Nanobody mutations against a DUF1643 domain protein

A threonine on one of the target's helices sits amid a ring of nanobody side chains, most of them aromatic. The target is a DUF1643 domain-containing protein from Flavobacteriaceae. All structures and binding outcomes here come from computer prediction, and none is measured in the laboratory.

Target sequence: MSNEWIYKTNKDNTARYTLGKQGKRNLICIGINPHYAEPNNLDHTLKRVRNISKNNGYDGWLMLNLYPQRGRYAVNVIPSLQKQIISDNIYFIKEALTLNSYKDVWAAWGGDITEHKYFKYCLEEIYKVLNDDYNWMNYGDLAYKDTHPRHPSRTPDSLTFKKFDIAYYLKEIL

Starting nanobody: QVQLQESGGGLVQAGGSLRLSCAASGNISSFNHLGWYRQAPGKEREFVAAIFKDGLTFYADSVKGRFTISRDNAKNTVYLQMNSLKPEDTAVYYCASSNLAYWGQGTQVTVSS

The two are predicted to dock like this:
Amino acid sequence: MSNEWIYKTNKDNTARYTLGKQGKRNLICIGINPHYAEPNNLDHTLKRVRNISKNNGYDGWLMLNLYPQRGRYAVNVIPSLQKQIISDNIYFIKEALTLNSYKDVWAAWGGDITEHKYFKYCLEEIYKVLNDDYNWMNYGDLAYKDTHPRHPSRTPDSLTFKKFDIAYYLKEIL
Amino acid sequence: QVQLQESGGGLVQAGGSLRLSCAASGNISSFNHLGWYRQAPGKEREFVAAIFKDGLTFYADSVKGRFTISRDNAKNTVYLQMNSLKPEDTAVYYCASSNLAYWGQGTQVTVSS
């Protein structure tokens, strides 16, 4: 029962809401949207999230995403279905927060957040859940002229976490 | 600094009901969510129920349909209505805040067969 996986998908596995490992000191990482990773079959990004978490003193980690649909980019759907997809993501994020203690949040969605307007909406909805009660961080320097937090697949292993001003980011950058 | 205080525990026969209260020292509307957790002798603490600021609720599978979490912002209080109690519900029940940083002292619930 130690090292228990955290894993939630929809019925047909076209969406992943959570993937992680339970620990005593846990790190949340927020990417853009999930790829193929699942328990016992991590992709490159999730292997980096696990290793960076371990190297920084976390024995547990939780990968979340702005948008829950698997694949590199957003799925084209009608607006009402897209709102439901986002609402489901928030539901499972809230559920995860009831089961384990989390304090530190690693912003990791990259510059791709600007590719669709709905990514900003997704982040706003996540911020309503987490807000400033959590310690927001980014790994290394911000990308693209100090604007966006870097994605884990685009960083070396030797960086340090720095404070990320989520309120400023939402108000002034996006 | 937040302080949480549970009350309403006691001894009840199987099939009975109890209502637990969790009083907060601050405005409960400032918490993102509050939850109930329980620990039986010799077991790990486990999730029971939670209520979020927007009214969304979550329940452990073992209590769904029997327990109801609610809150009253005017009284700064979160409630756990426990119906159809079973001996397996015997535990110390704790109230905890967002991120599980603040915990109450707990209230004993004992369900006799």

Numbering is sequential along each chain and follows no antibody scheme. The threonine is target T98. Binder F47, A50 and F52 lie against it, and binder Y37 hydrogen-bonds to its backbone. CDR2 covers target Y91, K94 and E95, with binder D54 forming a salt bridge to K94. CDR1 reaches target V129, and CDR3 meets the loop at target S101. Each mutant is compared with the baseline, the best design so far, initially the starting nanobody.

With F to Y at position 52, in CDR2, predicted binding stays put. The ring still rests against target K94 and T98, and the added hydroxyl hydrogen-bonds to the K94 backbone without evident benefit.

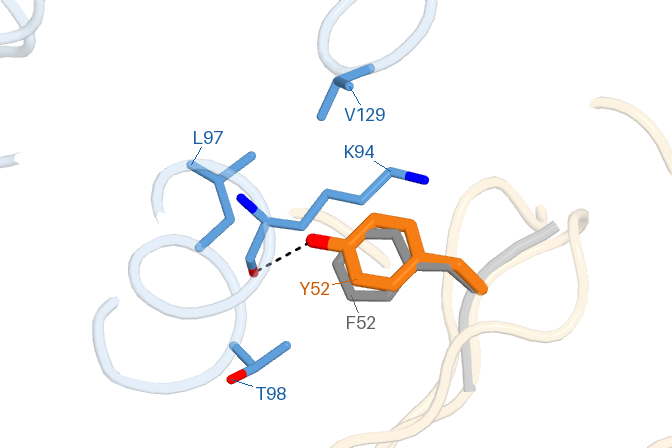
F to Y at position 52 near target K94 and T98, with the old side chain gray, the new one orange and target residues blue. Only one of the repeated predictions is pictured each time, with dashes for its possible hydrogen bonds; the text counts only contacts that most of the models share.

The mutant combining A to Q at position 50, F to I at 58 and N to Y at 99 loses much of its predicted affinity. The original residues touch target T98, the Y91–E95 stretch and S101, respectively. The mutant cannot be placed reliably, and the cause cannot be assigned to one mutation.

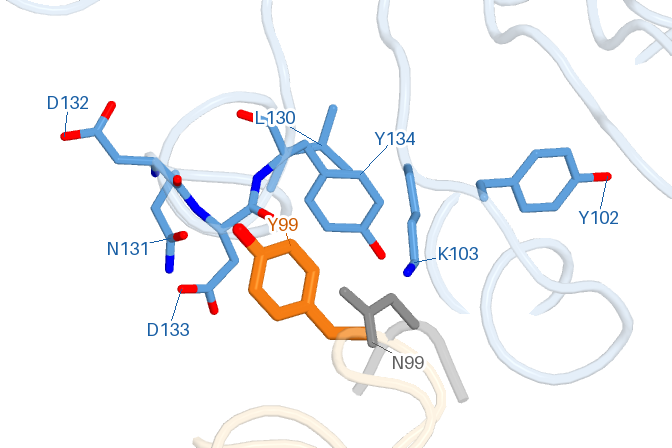
N to Y at position 99, overlaid on the baseline pose near target K103, D133 and Y134.

N to Y at position 32, F to L at 58 and L to K at 100 together produce weaker predicted binding. In CDR1, the tyrosine gives up the hydrogen bond to target V129 and only grazes N131. The leucine loses target K94, while the lysine, in CDR3, gains bonds to the backbone of target L97 and N100. The losses apparently outweigh that gain.

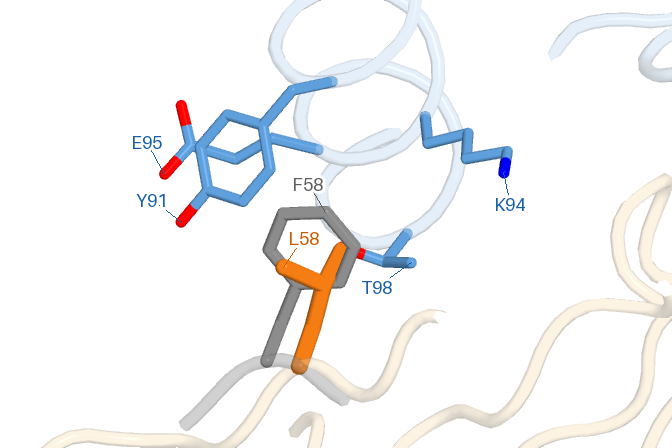
F to L at position 58 beside target Y91, K94 and E95.

For F to A at position 52, the predicted direction is sharply downward. A methyl replaces the ring that covers target K94 and T98, and no dependable pose emerges. That nonpolar cover probably helps anchor the binder.

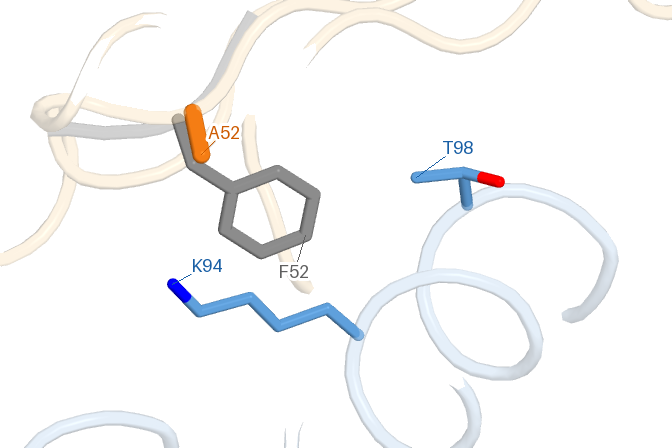
F to A at position 52 beside target K94 and T98.

After F to I at position 58, in CDR2, the binder is expected to bind much as before. Isoleucine keeps target Y91 and E95 but loses K94, and CDR1 contacts shift. A smaller hydrophobic side chain seems adequate here.

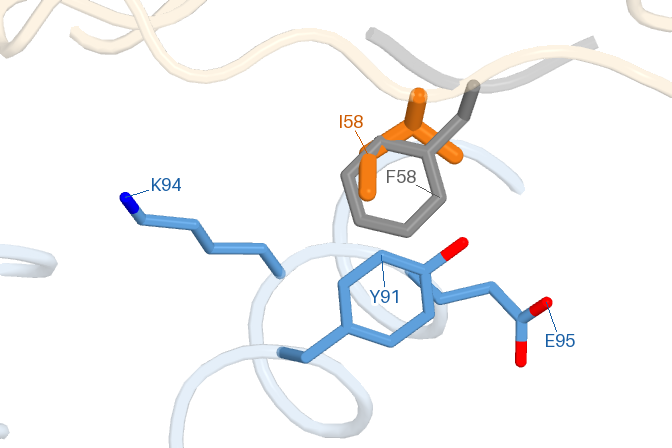
F to I at position 58 beside target Y91, K94 and E95.

With F to D at position 58, predicted binding drops steeply. The contacts with target Y91, K94 and E95 give way to an uncertain pose. Aspartate plausibly removes hydrophobic cover while bringing a negative charge close to E95.

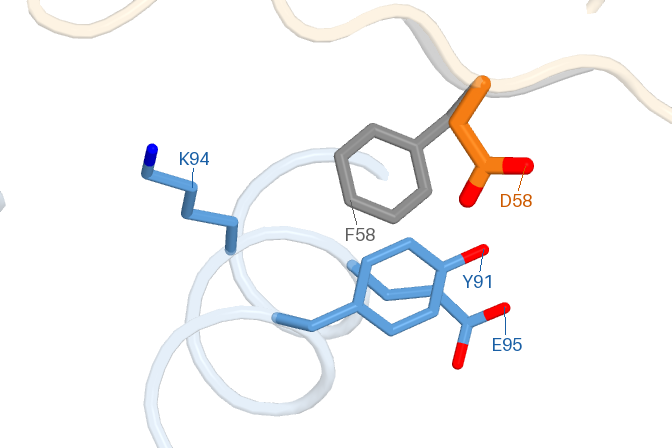
F to D at position 58, overlaid on the baseline pose near target Y91, K94 and E95.

The H to F mutant at position 33, in CDR1, gains predicted affinity. Histidine only brushes target L97 and T98, whereas phenylalanine settles against both. The larger, less polar ring likely fits this helical surface better. This mutant becomes the baseline.

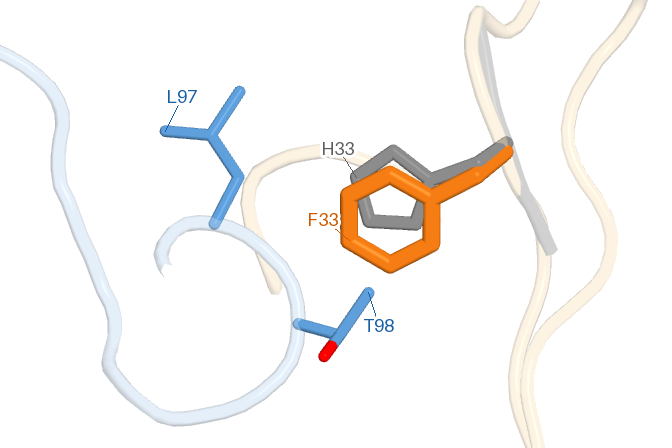
H to F at position 33 beside target L97 and T98.

N to Y at position 32, F to I at 58 and L to K at 100 together yield much weaker predicted binding. Tyrosine again forfeits the bond to target V129. Isoleucine retains the helix contacts, and lysine adds a bond to the target T98 backbone. Since the isoleucine was tolerated alone earlier, suspicion falls on positions 32 and 100, which this mutant cannot separate.

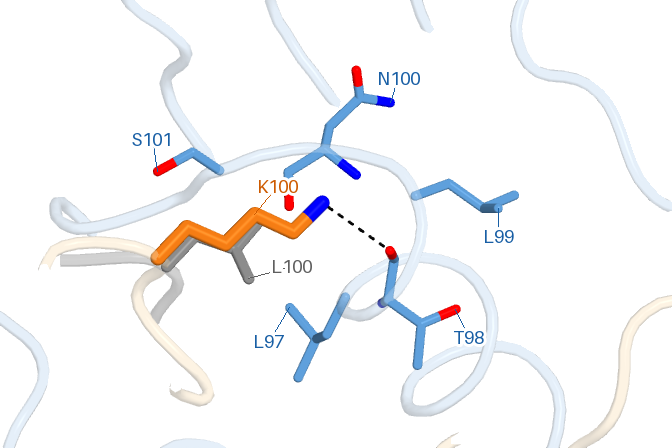
L to K at position 100 beside target T98, N100 and S101.

For L to S at position 56, N to R at 99 and L to F at 100, the predicted direction is upward. The CDR2 serine trades contact with target Y91 for a hydrogen bond to K94. In CDR3, arginine keeps the main-chain bond to target S101, reaches K103, and engages D133 through a salt bridge and a backbone bond. Phenylalanine extends the leucine's contacts with target N100 and S101 to T98 and L99. Binder N32 also gains bonds to target L130 and N131. No single mutation can take the credit, and all three enter the baseline.

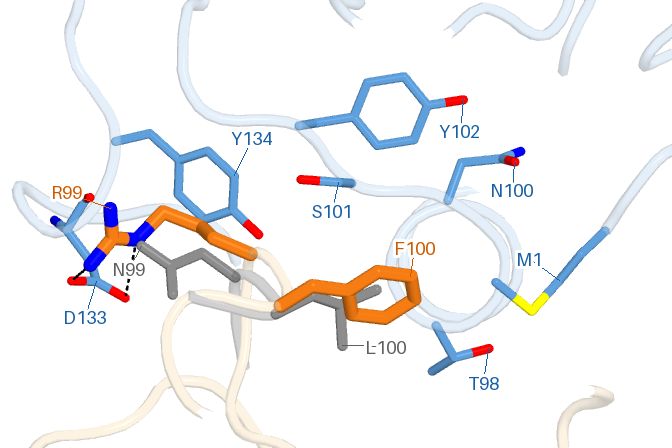
N to R at position 99 and L to F at 100 near target T98, S101, D133 and Y134.

After F to R at position 100, the binder is predicted to bind more loosely. Arginine hydrogen-bonds to the backbone of target T98 and L99 but no longer lies against them as the ring does. The polar bonds appear a poor trade in this setting.

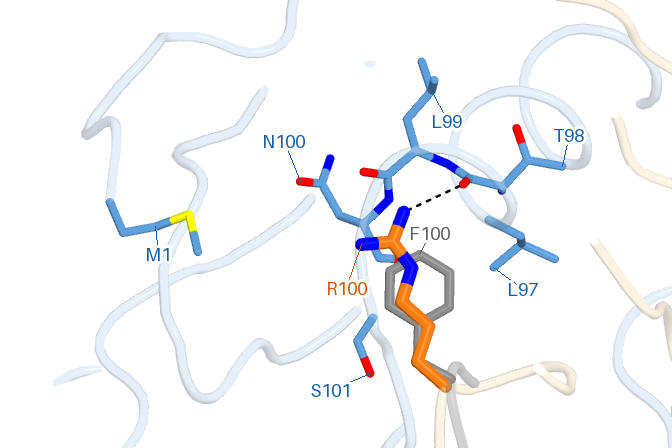
F to R at position 100 beside target T98, L99, N100 and S101.

With F to E at position 52, predicted binding falls a long way. The ring's contact with target K94 and T98 is replaced by no trustworthy pose, even though glutamate could in principle pair with the lysine. Taken with alanine and tyrosine, this suggests a need for a ring.

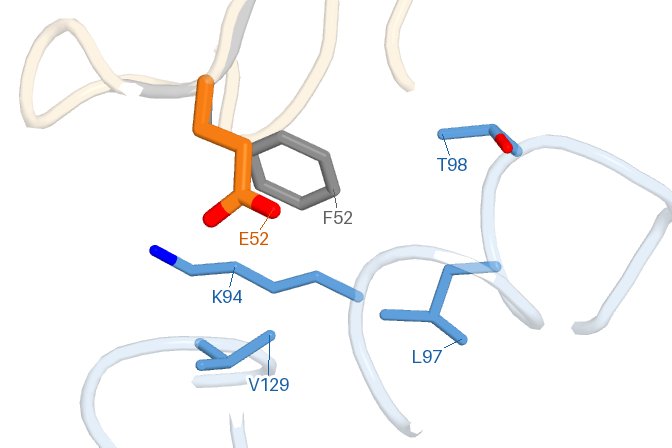
F to E at position 52, overlaid on the baseline pose near target K94 and T98.

The R to P mutant at position 99 suffers a large loss of predicted affinity. Only the contact with target K103 survives there, and binder N32 loses its bonds to target L130 and N131. Proline lacks a backbone NH and restricts loop shape, either of which could explain the missing bond to target S101.

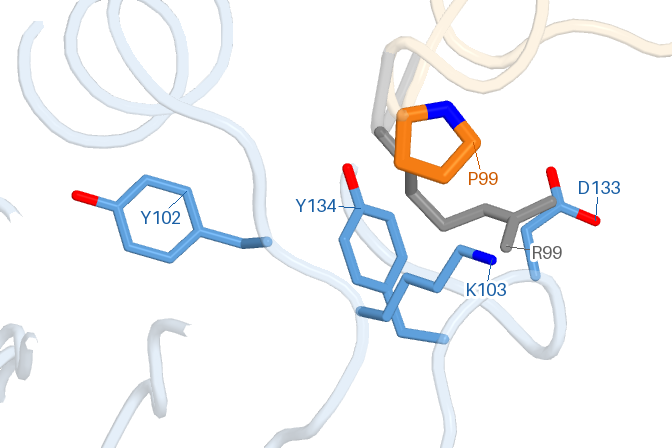
R to P at position 99 near target K103, D133 and Y134.

A to R at position 101, in CDR3, leads to weaker predicted binding. Neither side chain touches the target consistently, but neighboring binder F100 loses target T98. The effect may be indirect, through the loop's conformation.

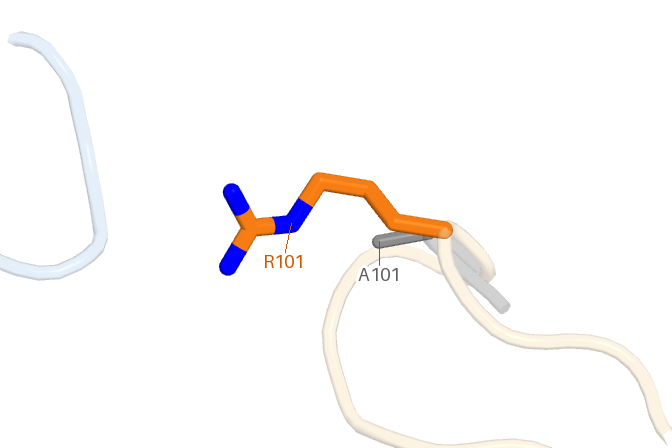
A to R at position 101, with no target residue close enough to draw.

For R to T at position 99, the prediction is essentially level. Threonine gives up the contacts with target D133, yet keeps K103, Y134 and the main-chain bond to S101. Set against proline, this suggests that the backbone bond matters more than the salt bridge.

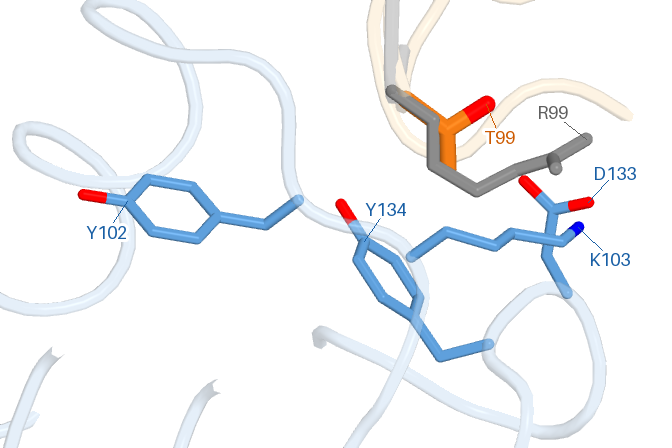
R to T at position 99 near target K103, D133 and Y134.

After L to V at position 34, F to L at 58 and F to R at 100, a looser hold is predicted. Position 34, in CDR1, has no stable target contact either way, and leucine preserves the helix contacts at 58. The arginine loses the ring's hold on target T98 through S101, and binder R99 loses its bond to S101. This fits the earlier cost of that arginine, though valine may contribute.

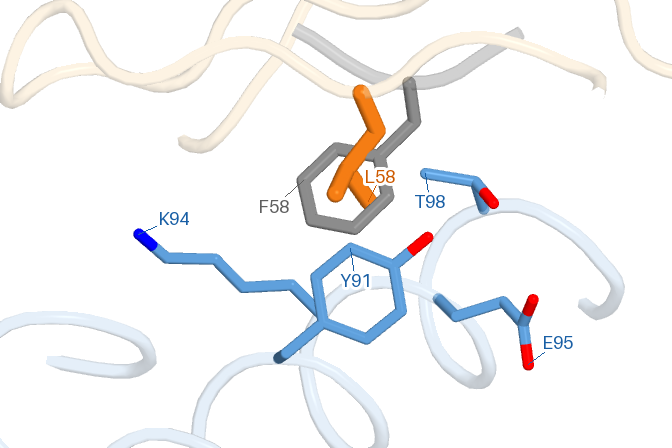
F to L at position 58 beside target Y91, K94, E95 and T98.

With N to A at position 32, F to L at 58 and F to R at 100, predicted binding holds about steady. Alanine exchanges bonds to target V129, L130 and N131 for a main-chain bond to D133 and contact with Y134. Leucine keeps the helix contacts, and arginine bonds to the backbone of target L97, T98 and N100. These rearrangements may offset the arginine's cost, so neither binder N32 nor F100 looks indispensable.

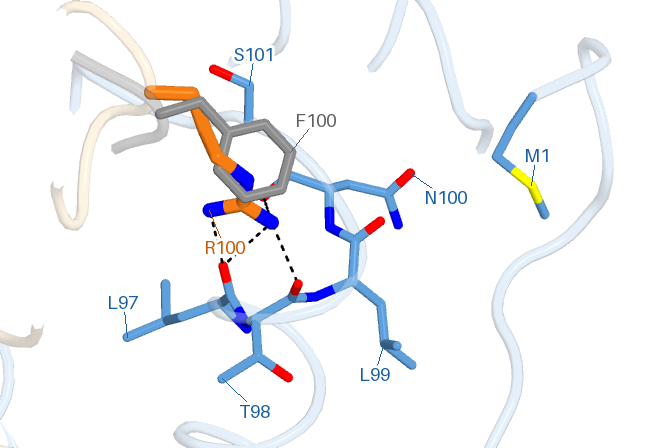
F to R at position 100 beside target L97, T98, N100 and S101.

The lone F to L mutant at position 58 keeps its predicted affinity. Leucine covers target Y91, K94 and E95 as phenylalanine does, although binder A50 slips away from T98. Again, hydrophobic character seems sufficient.

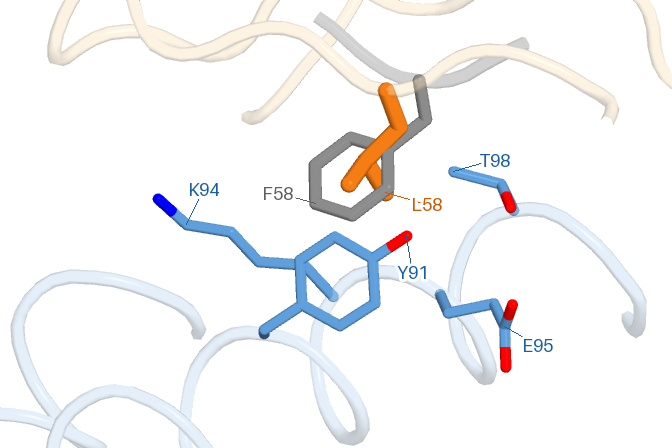
F to L at position 58 against target Y91, K94 and E95.

A to T at position 50, in CDR2, results in weaker predicted binding. Both residues touch target T98, and the mutant loses the salt bridge from binder R99 to target D133. That bridge was dispensable earlier, so the contacts leave the result unexplained, though crowding by the branched side chain is possible.

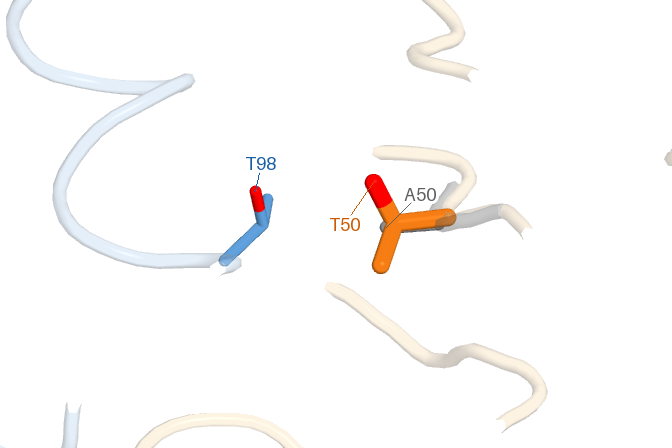
A to T at position 50 beside target T98.

The best design carries H to F at position 33, L to S at 56, N to R at 99 and L to F at 100. It is predicted to bind far better than the starting nanobody, and its interface is modelled with confidence.

Final nanobody: QVQLQESGGGLVQAGGSLRLSCAASGNISSFNFLGWYRQAPGKEREFVAAIFKDGSTFYADSVKGRFTISRDNAKNTVYLQMNSLKPEDTAVYYCASSRFAYWGQGTQVTVSS

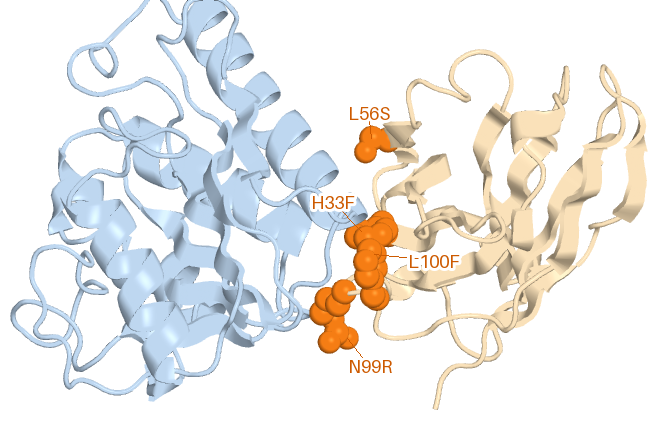
The final complex, with the target pale blue, the binder pale orange and side chains that differ from the start as orange spheres.

The predictions favor aromatic cover around target K94, L97 and T98: phenylalanine at binder position 33, phenylalanine or tyrosine at 52, and a small alanine at 50, alongside framework Y37 and F47, which go untested. Binder position 58, over target Y91 and E95, accepts phenylalanine, leucine or isoleucine. At binder 99, they favor a residue that preserves the main-chain bond to target S101, such as arginine or threonine. At binder 100, phenylalanine is preferred to arginine, though that depends on the other mutations. Binder N32, D54 and S56 supply polar contacts whose individual value is unresolved. The predictions disfavor alanine or glutamate at binder 52, aspartate at 58, proline at 99, threonine at 50 and arginine at 101, and an extra hydrogen bond does not by itself signal improvement.